# Fitting a minibinder to a DUF309 protein

A tryptophan sits on a helix of this target, a large aromatic side chain with glutamates and an arginine for neighbors. The protein is a DUF309 domain-containing protein from Rhodospirillales, and its intended partner is a 68-residue helical minibinder.

Target sequence: MTALQATSPLPTLPGDVVALPARPHHPGTGSVADMALLEEVKQACPERTDPGKWRQNRTYRYGWSLFEAGFYWEAHEVWEPVWLACRPNSLEKSFLRAAIQLTNACLKDAMGKTNAARRLFDEVEGLVSELKTALGAENTSYMGVDMTRFARRES

Starting binder: NELEEYIKMFLIKLDLSIEDLEEFFKKKSKKNGNMSDKDILKEFIKKYSKKSKSFGKLYKKIIKLLKQ

This is the structural model for those sequences.
């Protein structure tokens, strides 16, 4: 086991949801573990996603905890309400779409669906390129996450 | 455009492809040529949302856009 803390994208904050589901879910492989936990976290999602208040958005932050722990399907689930609460055509909406597609790519890769994973990683790369352009050269992070976090992971 | 984005996300959540959606359209058009594309899409969304209780907000947004 490698040291996971060397690349953590977000610091832990008081009030963060620390519990993880008993096992990661792969579509088509039985029931979702701890669905009640996911629904509780999703229902706590703010009505609107304010990118400047990402520290207070426990739903958003839990998505990264899930992703870092390899719970890719679950990360998509909790990020979905955050994404839907973004202003249309906003930077935060594009960022949340990139995060969701990143975890979907990782999910497909974990399921052995290499072609689907490749296409999703390509989409993430394009979205991140657009985000970097919009942020400008001096800004390497958005909503607490460095853009290098979106780089393809080796399986 | 917004509808397309939401449909793509819906498909990914279910581990479905655009080809699965196209196949559903072919079968429904063959059996009932009077159904509009929007009606066929509504049936698709309803059929597959019954398999997961986690589709609440996304499902509602898709259905709302389809009624416009």
């Amino acid at each position: 086991m490698t040291a996971l803390q060397a690349t953590s994208p977000l610091p832990t904050l008081p009030g963060d949801v620390v519990a993880l589901p008993a096992r990661p879910h792969h579509p088509g492989t039985g029931s979702v573990a701890d669905m009640a936990l996911l629904e509780e976290v999703k229902q706590a999602c703010p009505e609107r996603t304010d990118p400047g208040k990402w520290r207070q958005n426990r739903t958003y932050r839990y998505g990264w905890s899930l992703f870092e722990a390899g719970f890719y399907w679950e990360a998509h689930e909790v990020w979905e309400p955050v994404w839907l609460a973004c202003r249309p055509n906003s930077l935060e909406k594009s960022f949340l779409r990139a995060a969701i597609q990143l975890t979907n790519a990782c999910l497909k890769d974990a399921m052995g669906k290499t072609n689907a994973a490749r296409r999703l990683f390509d989409e993430v790369e394009g979205l991140v390129s657009e985000l970097k352009t919009a942020l400008g050269a001096e800004n390497t992070s958005y909503m607490g996450v460095d853009m290098t976090r979106f780089a393809r992971r080796e399986s | 455009n917004e509808l397309e984005e939401y449909i793509k996300m819906f498909l990914i959540k279910l581990d479905l492809s655009i080809e699965d959606l196209e196949e559903f359209f072919k079968k429904k058009s063959k059996k009932n040529g009077n159904m509009s594309d929007k009606d066929i899409l509504k049936e698709f969304i309803k059929k597959y949302s019954k398999k997961s209780k986690s589709f609440g907000k996304l499902y509602k947004k898709i259905i709302k856009l389809l009624k416009q």

The tryptophan is target W83, which the binder approaches mainly with its first helix. All structures and binding effects here are computed predictions, not experimental results. Every swap is in the binder, and each mutant is compared with the baseline, the best design up to that point.

1. Q: What does E5L+D15E+K57R do? Binder E5 lies against target W83 and R97, forming a salt bridge with the arginine. D15 touches target P27 and pairs with K108 and K113, while K57 only grazes P81 and L84.

A: Predicted binding is greatly reduced, and the mutant has no reliable docked position. Removing one acid and lengthening another may disturb both charge pairings, but the swaps cannot be judged separately.

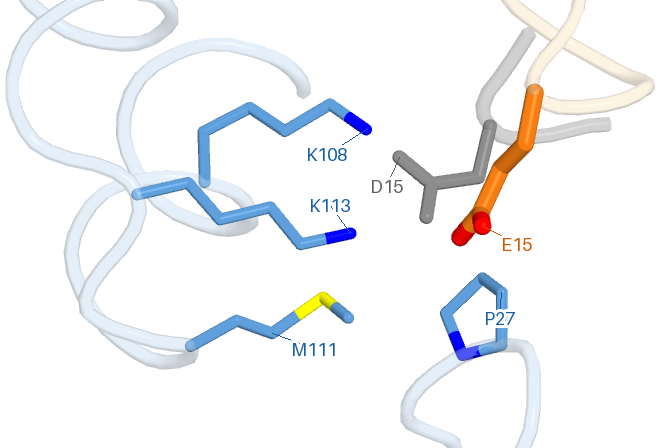
D15E near target P27, K108, M111 and K113, with the old side chain gray, the new one orange and target residues blue. In every panel, a dashed line is a polar contact in that particular model; the text goes by what most predictions agree on, which may be fewer bonds.

2. Q: How does E5Q+S54T+L58A fare? Besides E5, this changes two residues in the binder's fourth helix: S54, which has a backbone hydrogen bond with target K42, and L58, which rests against target E80 and L84.

A: It ranks worse, and its placement is uncertain. Glutamine cannot form a salt bridge and alanine covers less surface than leucine, so either could contribute.

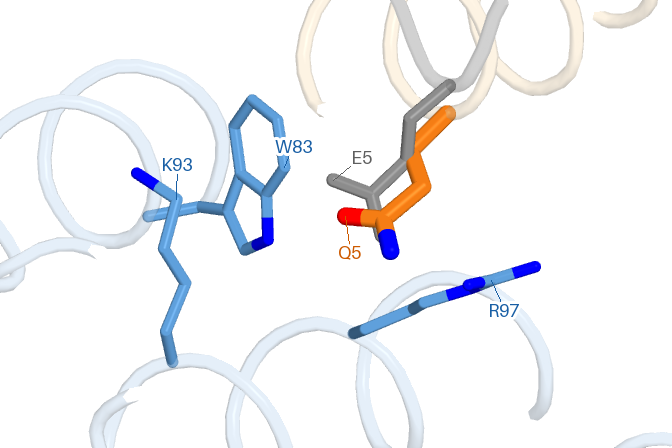
E5Q beside target W83, K93 and R97.

3. Q: And K13A+D15E+S54V? Binder K13 lies along target H76 and E80 and pairs with E77 and E80. D15 holds the two target lysines, and S54 bonds with K42.

A: The mutant ranks far worse, with no dependable pose. Alanine leaves two target acids without their lysine partner, a plausible cost, though the other swaps may share the blame.

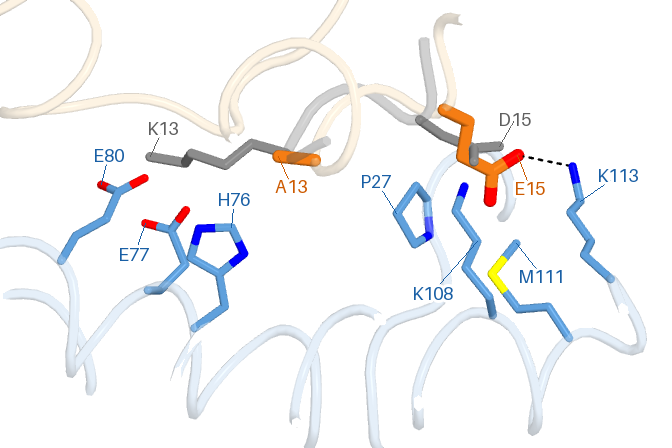
D15E and K13A with target P27, H76, E77, E80, K108 and K113.

4. Q: What comes of E5R+I12V+L58I? Binder E5 pairs with target R97, I12 touches target N104, and L58 meets target E80 and L84.

A: Predicted binding is sharply reduced, and no clear arrangement emerges. The new arginine might repel target R97, and the two hydrophobic swaps could alter the fit.

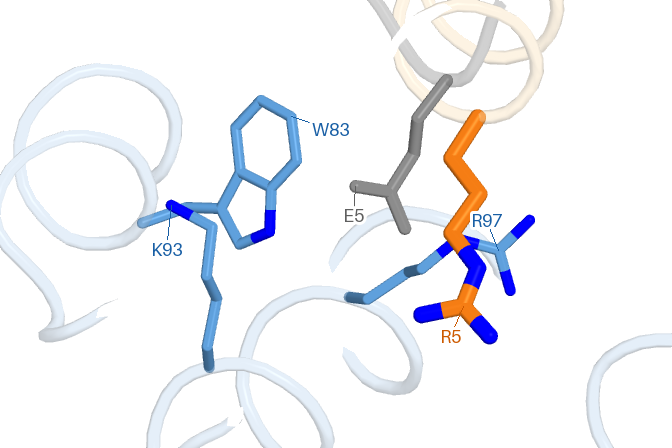
E5R among target W83, K93 and R97.

5. Q: Where does E5G+I12E+K13E lead? All three sit in the binder's first helix, facing target W83 and R97, N104, and the E77/E80 pair, respectively.

A: To a far worse ranking and an unresolved pose. K13E aims an acid at two acids, and glycine tends to weaken helices. Both are reasonable suspects, but neither is isolated.

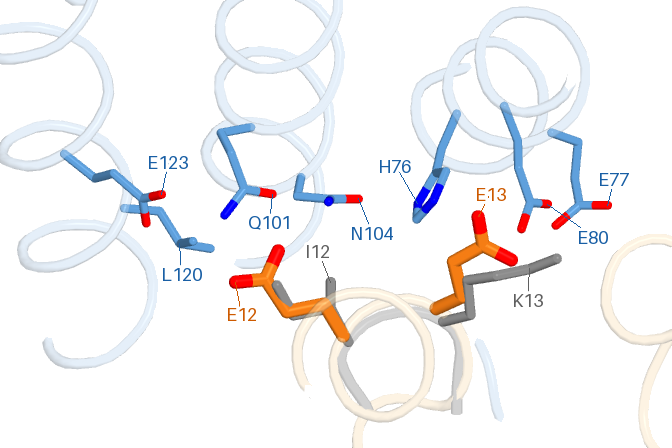
K13E and I12E overlaid on the baseline pose, near target H76, E77, E80, Q101, N104, L120 and E123.

6. Q: What happens with Y6D alone? The binder's tyrosine lies against target W83 and L84.

A: Predicted binding is reduced, and the model cannot place the binder with confidence. In this sequence, losing the ring's nonpolar contact may cost more than a small acid returns.

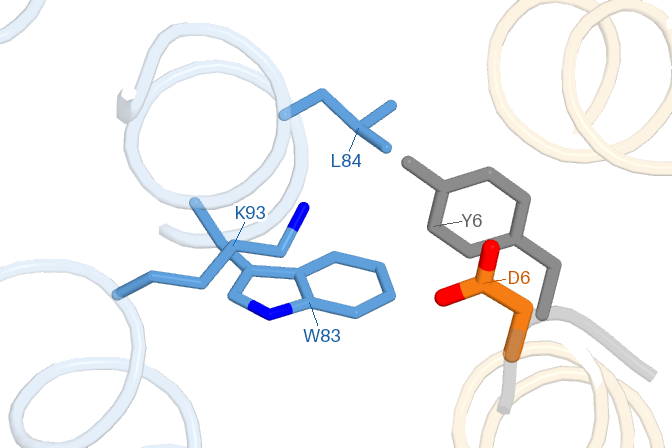
Y6D next to target W83, L84 and K93.

7. Q: What about Y6D+N34S+K50I? The swap of the tyrosine facing target W83 and L84 now comes with two in binder loops, where neither N34 nor K50 makes lasting contact with the target.

A: This mutant ranks better and becomes the baseline. The pose shifts, and D6 touches target W83 and forms a salt bridge with R97. Binder F10 gains contact with target E80, and M9 a backbone hydrogen bond with N104. Binder E5 stops resting on W83 and R97 and lies near target E123, a like charge, while L58 leaves E80.

Since Y6D alone ranks worse, one or both loop swaps must matter. Neither new loop residue engages the target, so they may act through the binder's own shape.

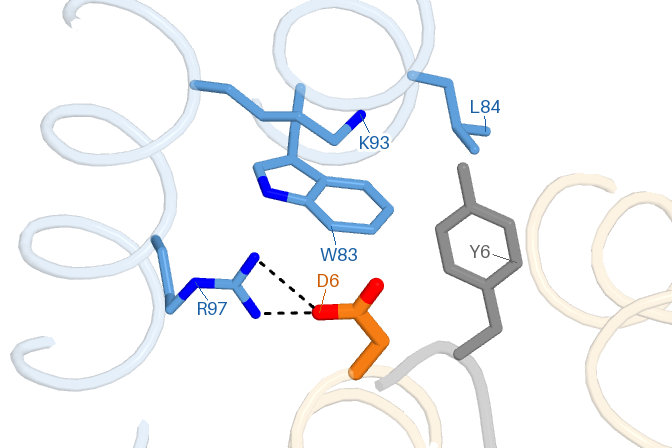
Y6D with target W83, L84, K93 and R97.

8. Q: How does E2Y+M9K+S52N compare? In the new baseline, binder E2 pairs with target R97 and S52 hydrogen-bonds to target E80. M9 nestles among target W83, R97, I100 and Q101, with backbone hydrogen bonds to H76 and N104.

A: It ranks far worse and lacks a trustworthy pose. Lysine would bring charge into a partly nonpolar pocket beside an arginine, which looks costly, though E2Y also removes a salt bridge.

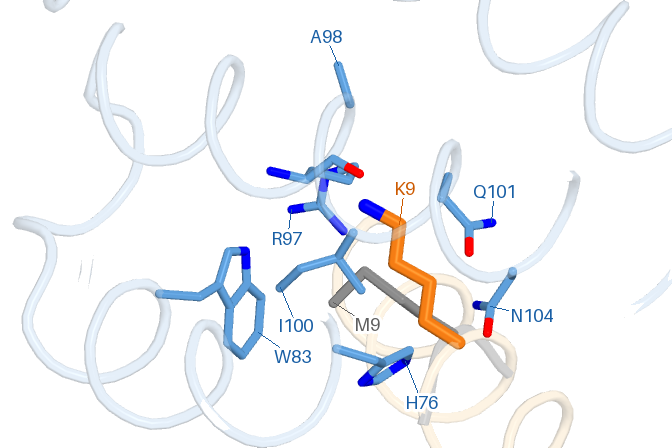
M9K overlaid on the baseline pose, among target H76, W83, R97, I100, Q101 and N104.

9. Q: What is the effect of D6L+F10L+D15E? Binder D6 touches target W83 and pairs with R97, F10 lies against target E80 and W83, and D15 bridges K108 and K113.

A: Predicted binding is greatly reduced, leaving the docking uncertain. Losing the D6 charge could be responsible. D15E has now appeared in three much poorer mutants, but always in company.

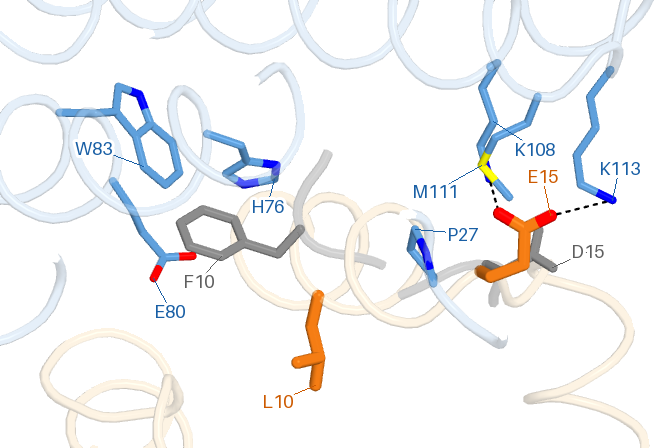
D15E and F10L with target P27, H76, E80, W83, K108 and K113.

10. Q: What does D15W do by itself? This binder loop aspartate sits against target P27 and pairs with K108 and K113.

A: The mutant ranks far worse, with no convincing placement, and here the cause is a single swap. Tryptophan is bulky and uncharged, so it probably both crowds the spot and leaves the lysines unpaired.

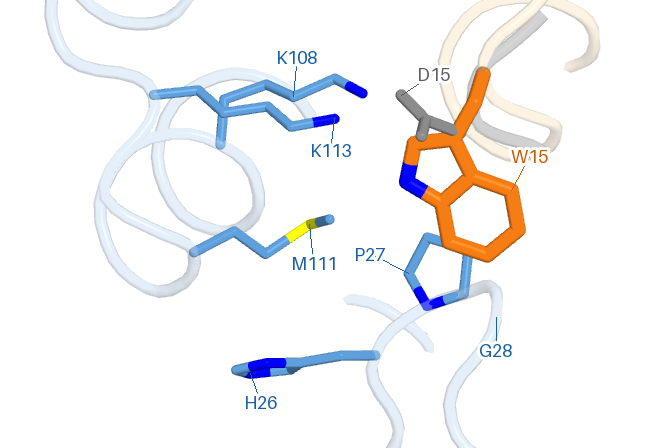
D15W overlaid on the baseline pose, near target H26, P27, G28, K108, M111 and K113.

11. Q: And K8Q+M9S+I12L? Binder K8 has no regular target partner, and M9 fills the pocket by target W83 and I100. I12 touches target N104 and L120, with a backbone hydrogen bond to K108.

A: Again predicted binding is heavily reduced and the pose is unclear. Serine would leave much of methionine's space empty. Both mutants that replace M9 do badly, which suggests its importance without proving it.

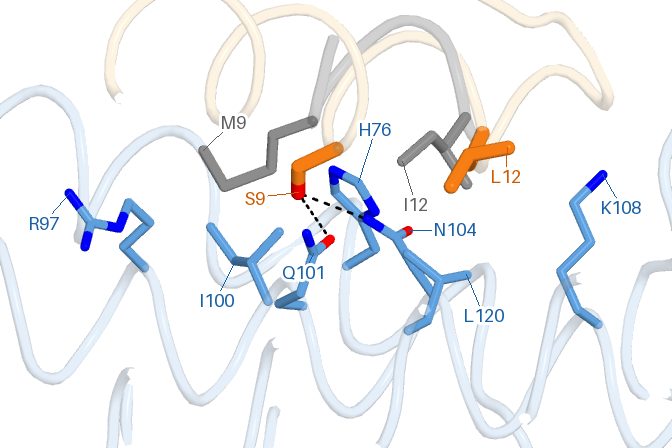
M9S and I12L with target H76, R97, I100, Q101, N104, K108 and L120.

12. Q: Does K53H make a difference? This binder loop lysine has no consistent contact with the target.

A: Predicted binding is essentially unchanged, and the baseline stays. Histidine finds no partner either, so there is probably little to gain or lose.

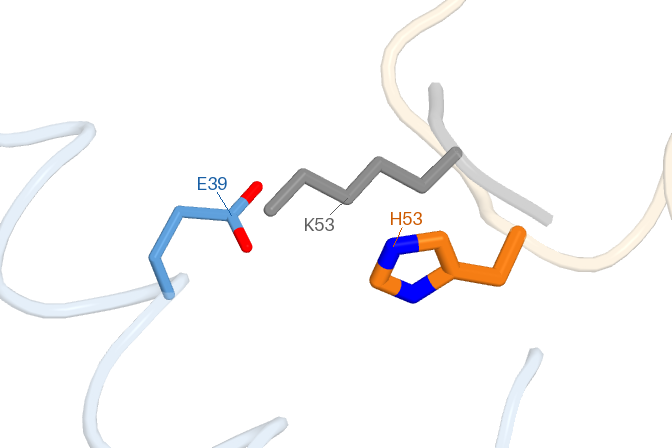
K53H near target E39.

13. Q: How does F10L fare alone? The binder's phenylalanine rests against target E80 and W83.

A: Predicted binding is improved, and the swap is carried forward. Leucine keeps both contacts, while binder E2 settles against target R97 and S54 stops leaning on E80. The smaller side chain may let the helix seat more comfortably. This also points to D6L or D15E as the trouble in mutant 9.

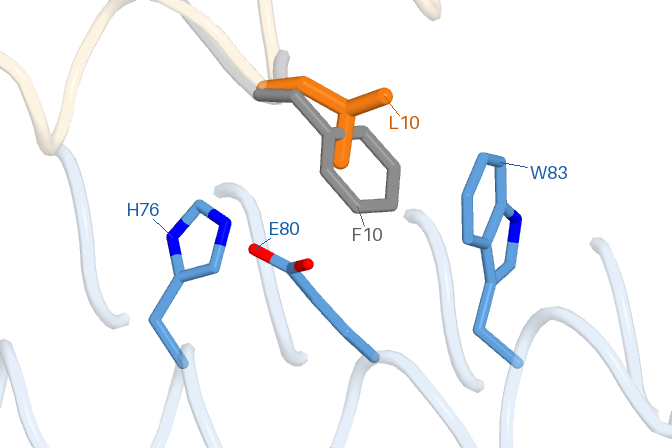
F10L beside target H76, E80 and W83.

14. Q: What follows from N1S+E22K+D39E? These lie at the binder's N-terminus and in its second and third helices, and none holds a contact with the target.

A: The mutant ranks better, so all three enter the baseline. The new residues also stay clear of the target, and contacts do not explain the gain. Helix stability or overall charge might be involved.

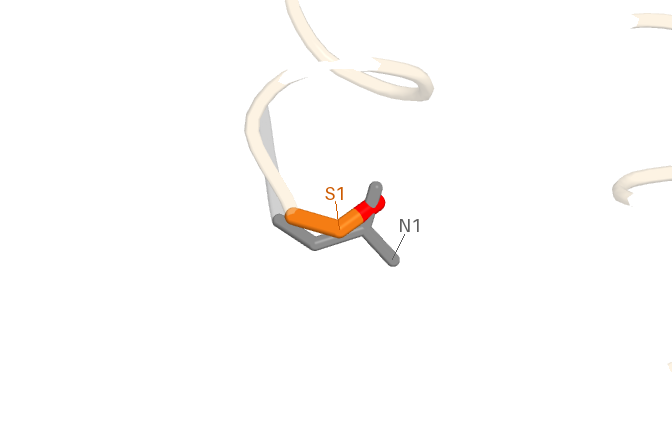
N1S, with no target residue close enough to draw.

15. Q: What if L10F restores the ring? Binder L10 currently touches target E80 and W83.

A: Predicted binding is reduced. Phenylalanine reaches the same two residues, but binder S52 and S54 lose hydrogen bonds with target E77 and E80, respectively, and E2 fits less closely against R97. Binder K61 ends up near target K93, a like charge. Added contacts from binder S54 and K57 apparently do not compensate, so leucine is preferred in both directions.

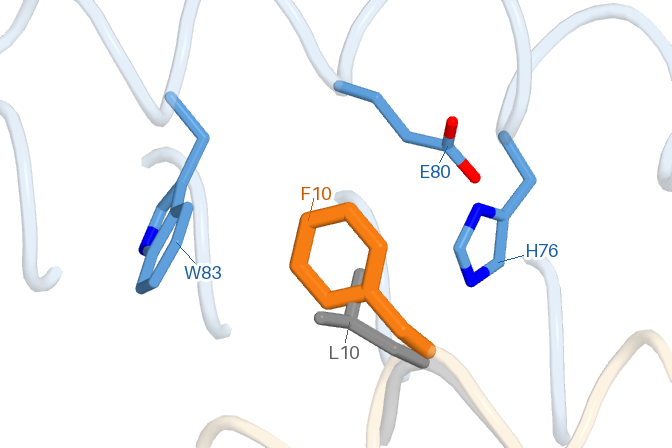
L10F against target H76, E80 and W83.

16. Q: What does I12E+S49G+L66V bring? Binder I12 meets target N104 and L120 and has a backbone hydrogen bond with K108. S49 and L66 make no persistent target contact.

A: Predicted binding is about the same, and the swaps are not kept. E12 preserves those contacts and adds a salt bridge with target R119, but binder K8 now lies near that arginine too. The attraction and repulsion may cancel.

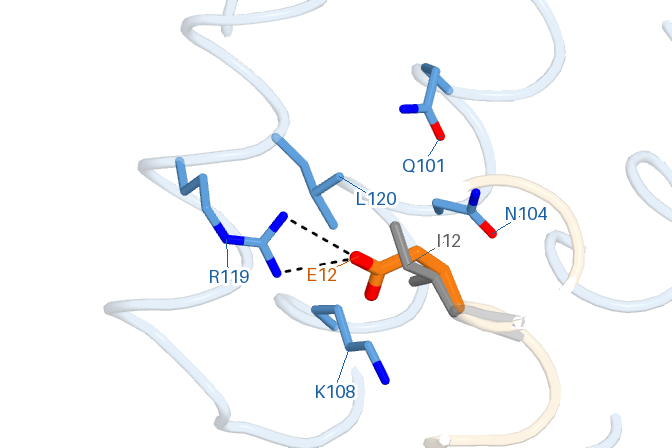
I12E with target Q101, N104, K108, R119 and L120.

17. Q: How does S52N do on its own? The binder's loop serine hydrogen-bonds to target E80 and has a backbone hydrogen bond with E77.

A: It ranks worse. Asparagine still bonds to both acids, but the backbone link to E77 goes, and binder K51 loses touch with target M35. The larger side chain may nudge the loop out of place.

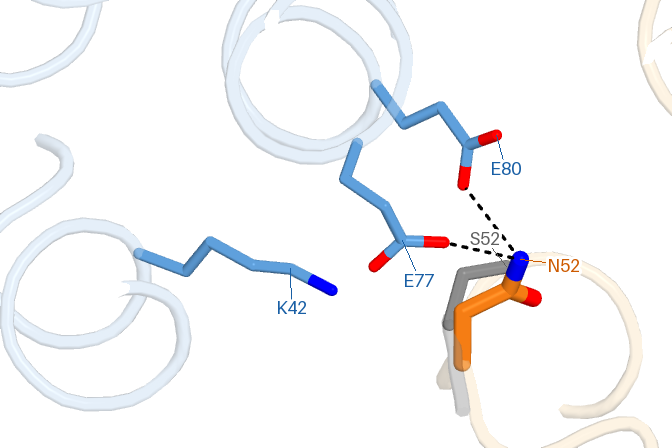
S52N near target K42, E77 and E80.

18. Q: What results from D6Y+L10F+K22E, which restores three starting residues? Binder D6 pairs with target R97 and touches W83, L10 meets E80 and W83, and K22 is away from the interface.

A: Predicted binding is greatly reduced. Y6 contacts target E80 and W83 but cannot form the salt bridge, and F10 keeps only E80. Binder E2 leaves R97 for target K93, E5 moves against R97, and S52 loses its backbone bond with E77. The drop exceeds that of L10F alone, plausibly because R97 loses two acidic partners, though K22E may contribute.

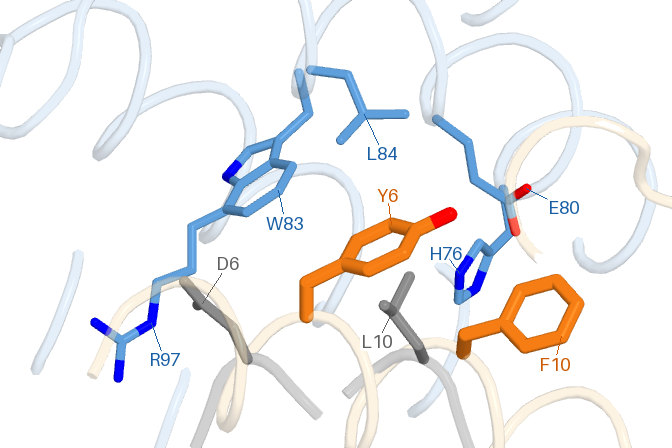
D6Y and L10F with target H76, E80, W83, L84 and R97.

19. Q: Does K60D matter? This lysine in the binder's fourth helix has no stable target contact.

A: The mutant ranks worse. D60 makes no contact either, yet binder S52 loses its backbone bond with target E77. The effect is presumably indirect, perhaps because aspartate suits helices poorly or adds negative charge when facing an acidic patch.

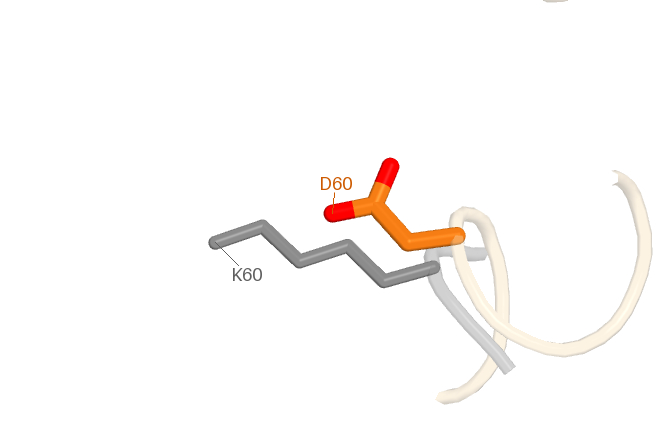
K60D, with no target residue near enough to show.

The best design overall is mutant 14, which carries N1S+Y6D+F10L+E22K+N34S+D39E+K50I. It ranks far better than the start, and its interface is predicted with confidence.

Final binder: SELEEDIKMLLIKLDLSIEDLKEFFKKKSKKNGSMSDKEILKEFIKKYSIKSKSFGKLYKKIIKLLKQ

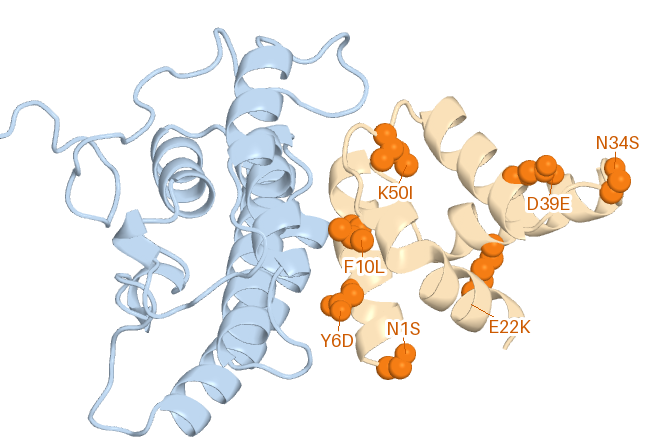
The final complex, with the target pale blue, the binder pale orange and side chains that differ from the start as orange spheres.

## What this target wants

The predictions favor a first helix that brings nonpolar side chains to target W83, with matched charges around them. Binder M9 fills the pocket by W83 and I100, leucine beats phenylalanine at position 10, and L58 covers W83 and L84 from the fourth helix. Position 12 seems more forgiving, accepting isoleucine or, alongside two other swaps, glutamate.

Around that center, the favored design offers acids at binder positions 2 and 6 to target R97, although D6 appears in an improved design only with the accompanying loop swaps. Binder K13 pairs with target E77 and E80, and a small serine at 52 hydrogen-bonds to them. Aspartate at 15 serves target K108 and K113.

Single swaps argue against tryptophan at 15, phenylalanine at 10, asparagine at 52 and aspartate at 60. Combined swaps suggest, less firmly, avoiding a charged or small residue at 9, loss of the positive charge at 13, and a longer acid at 15.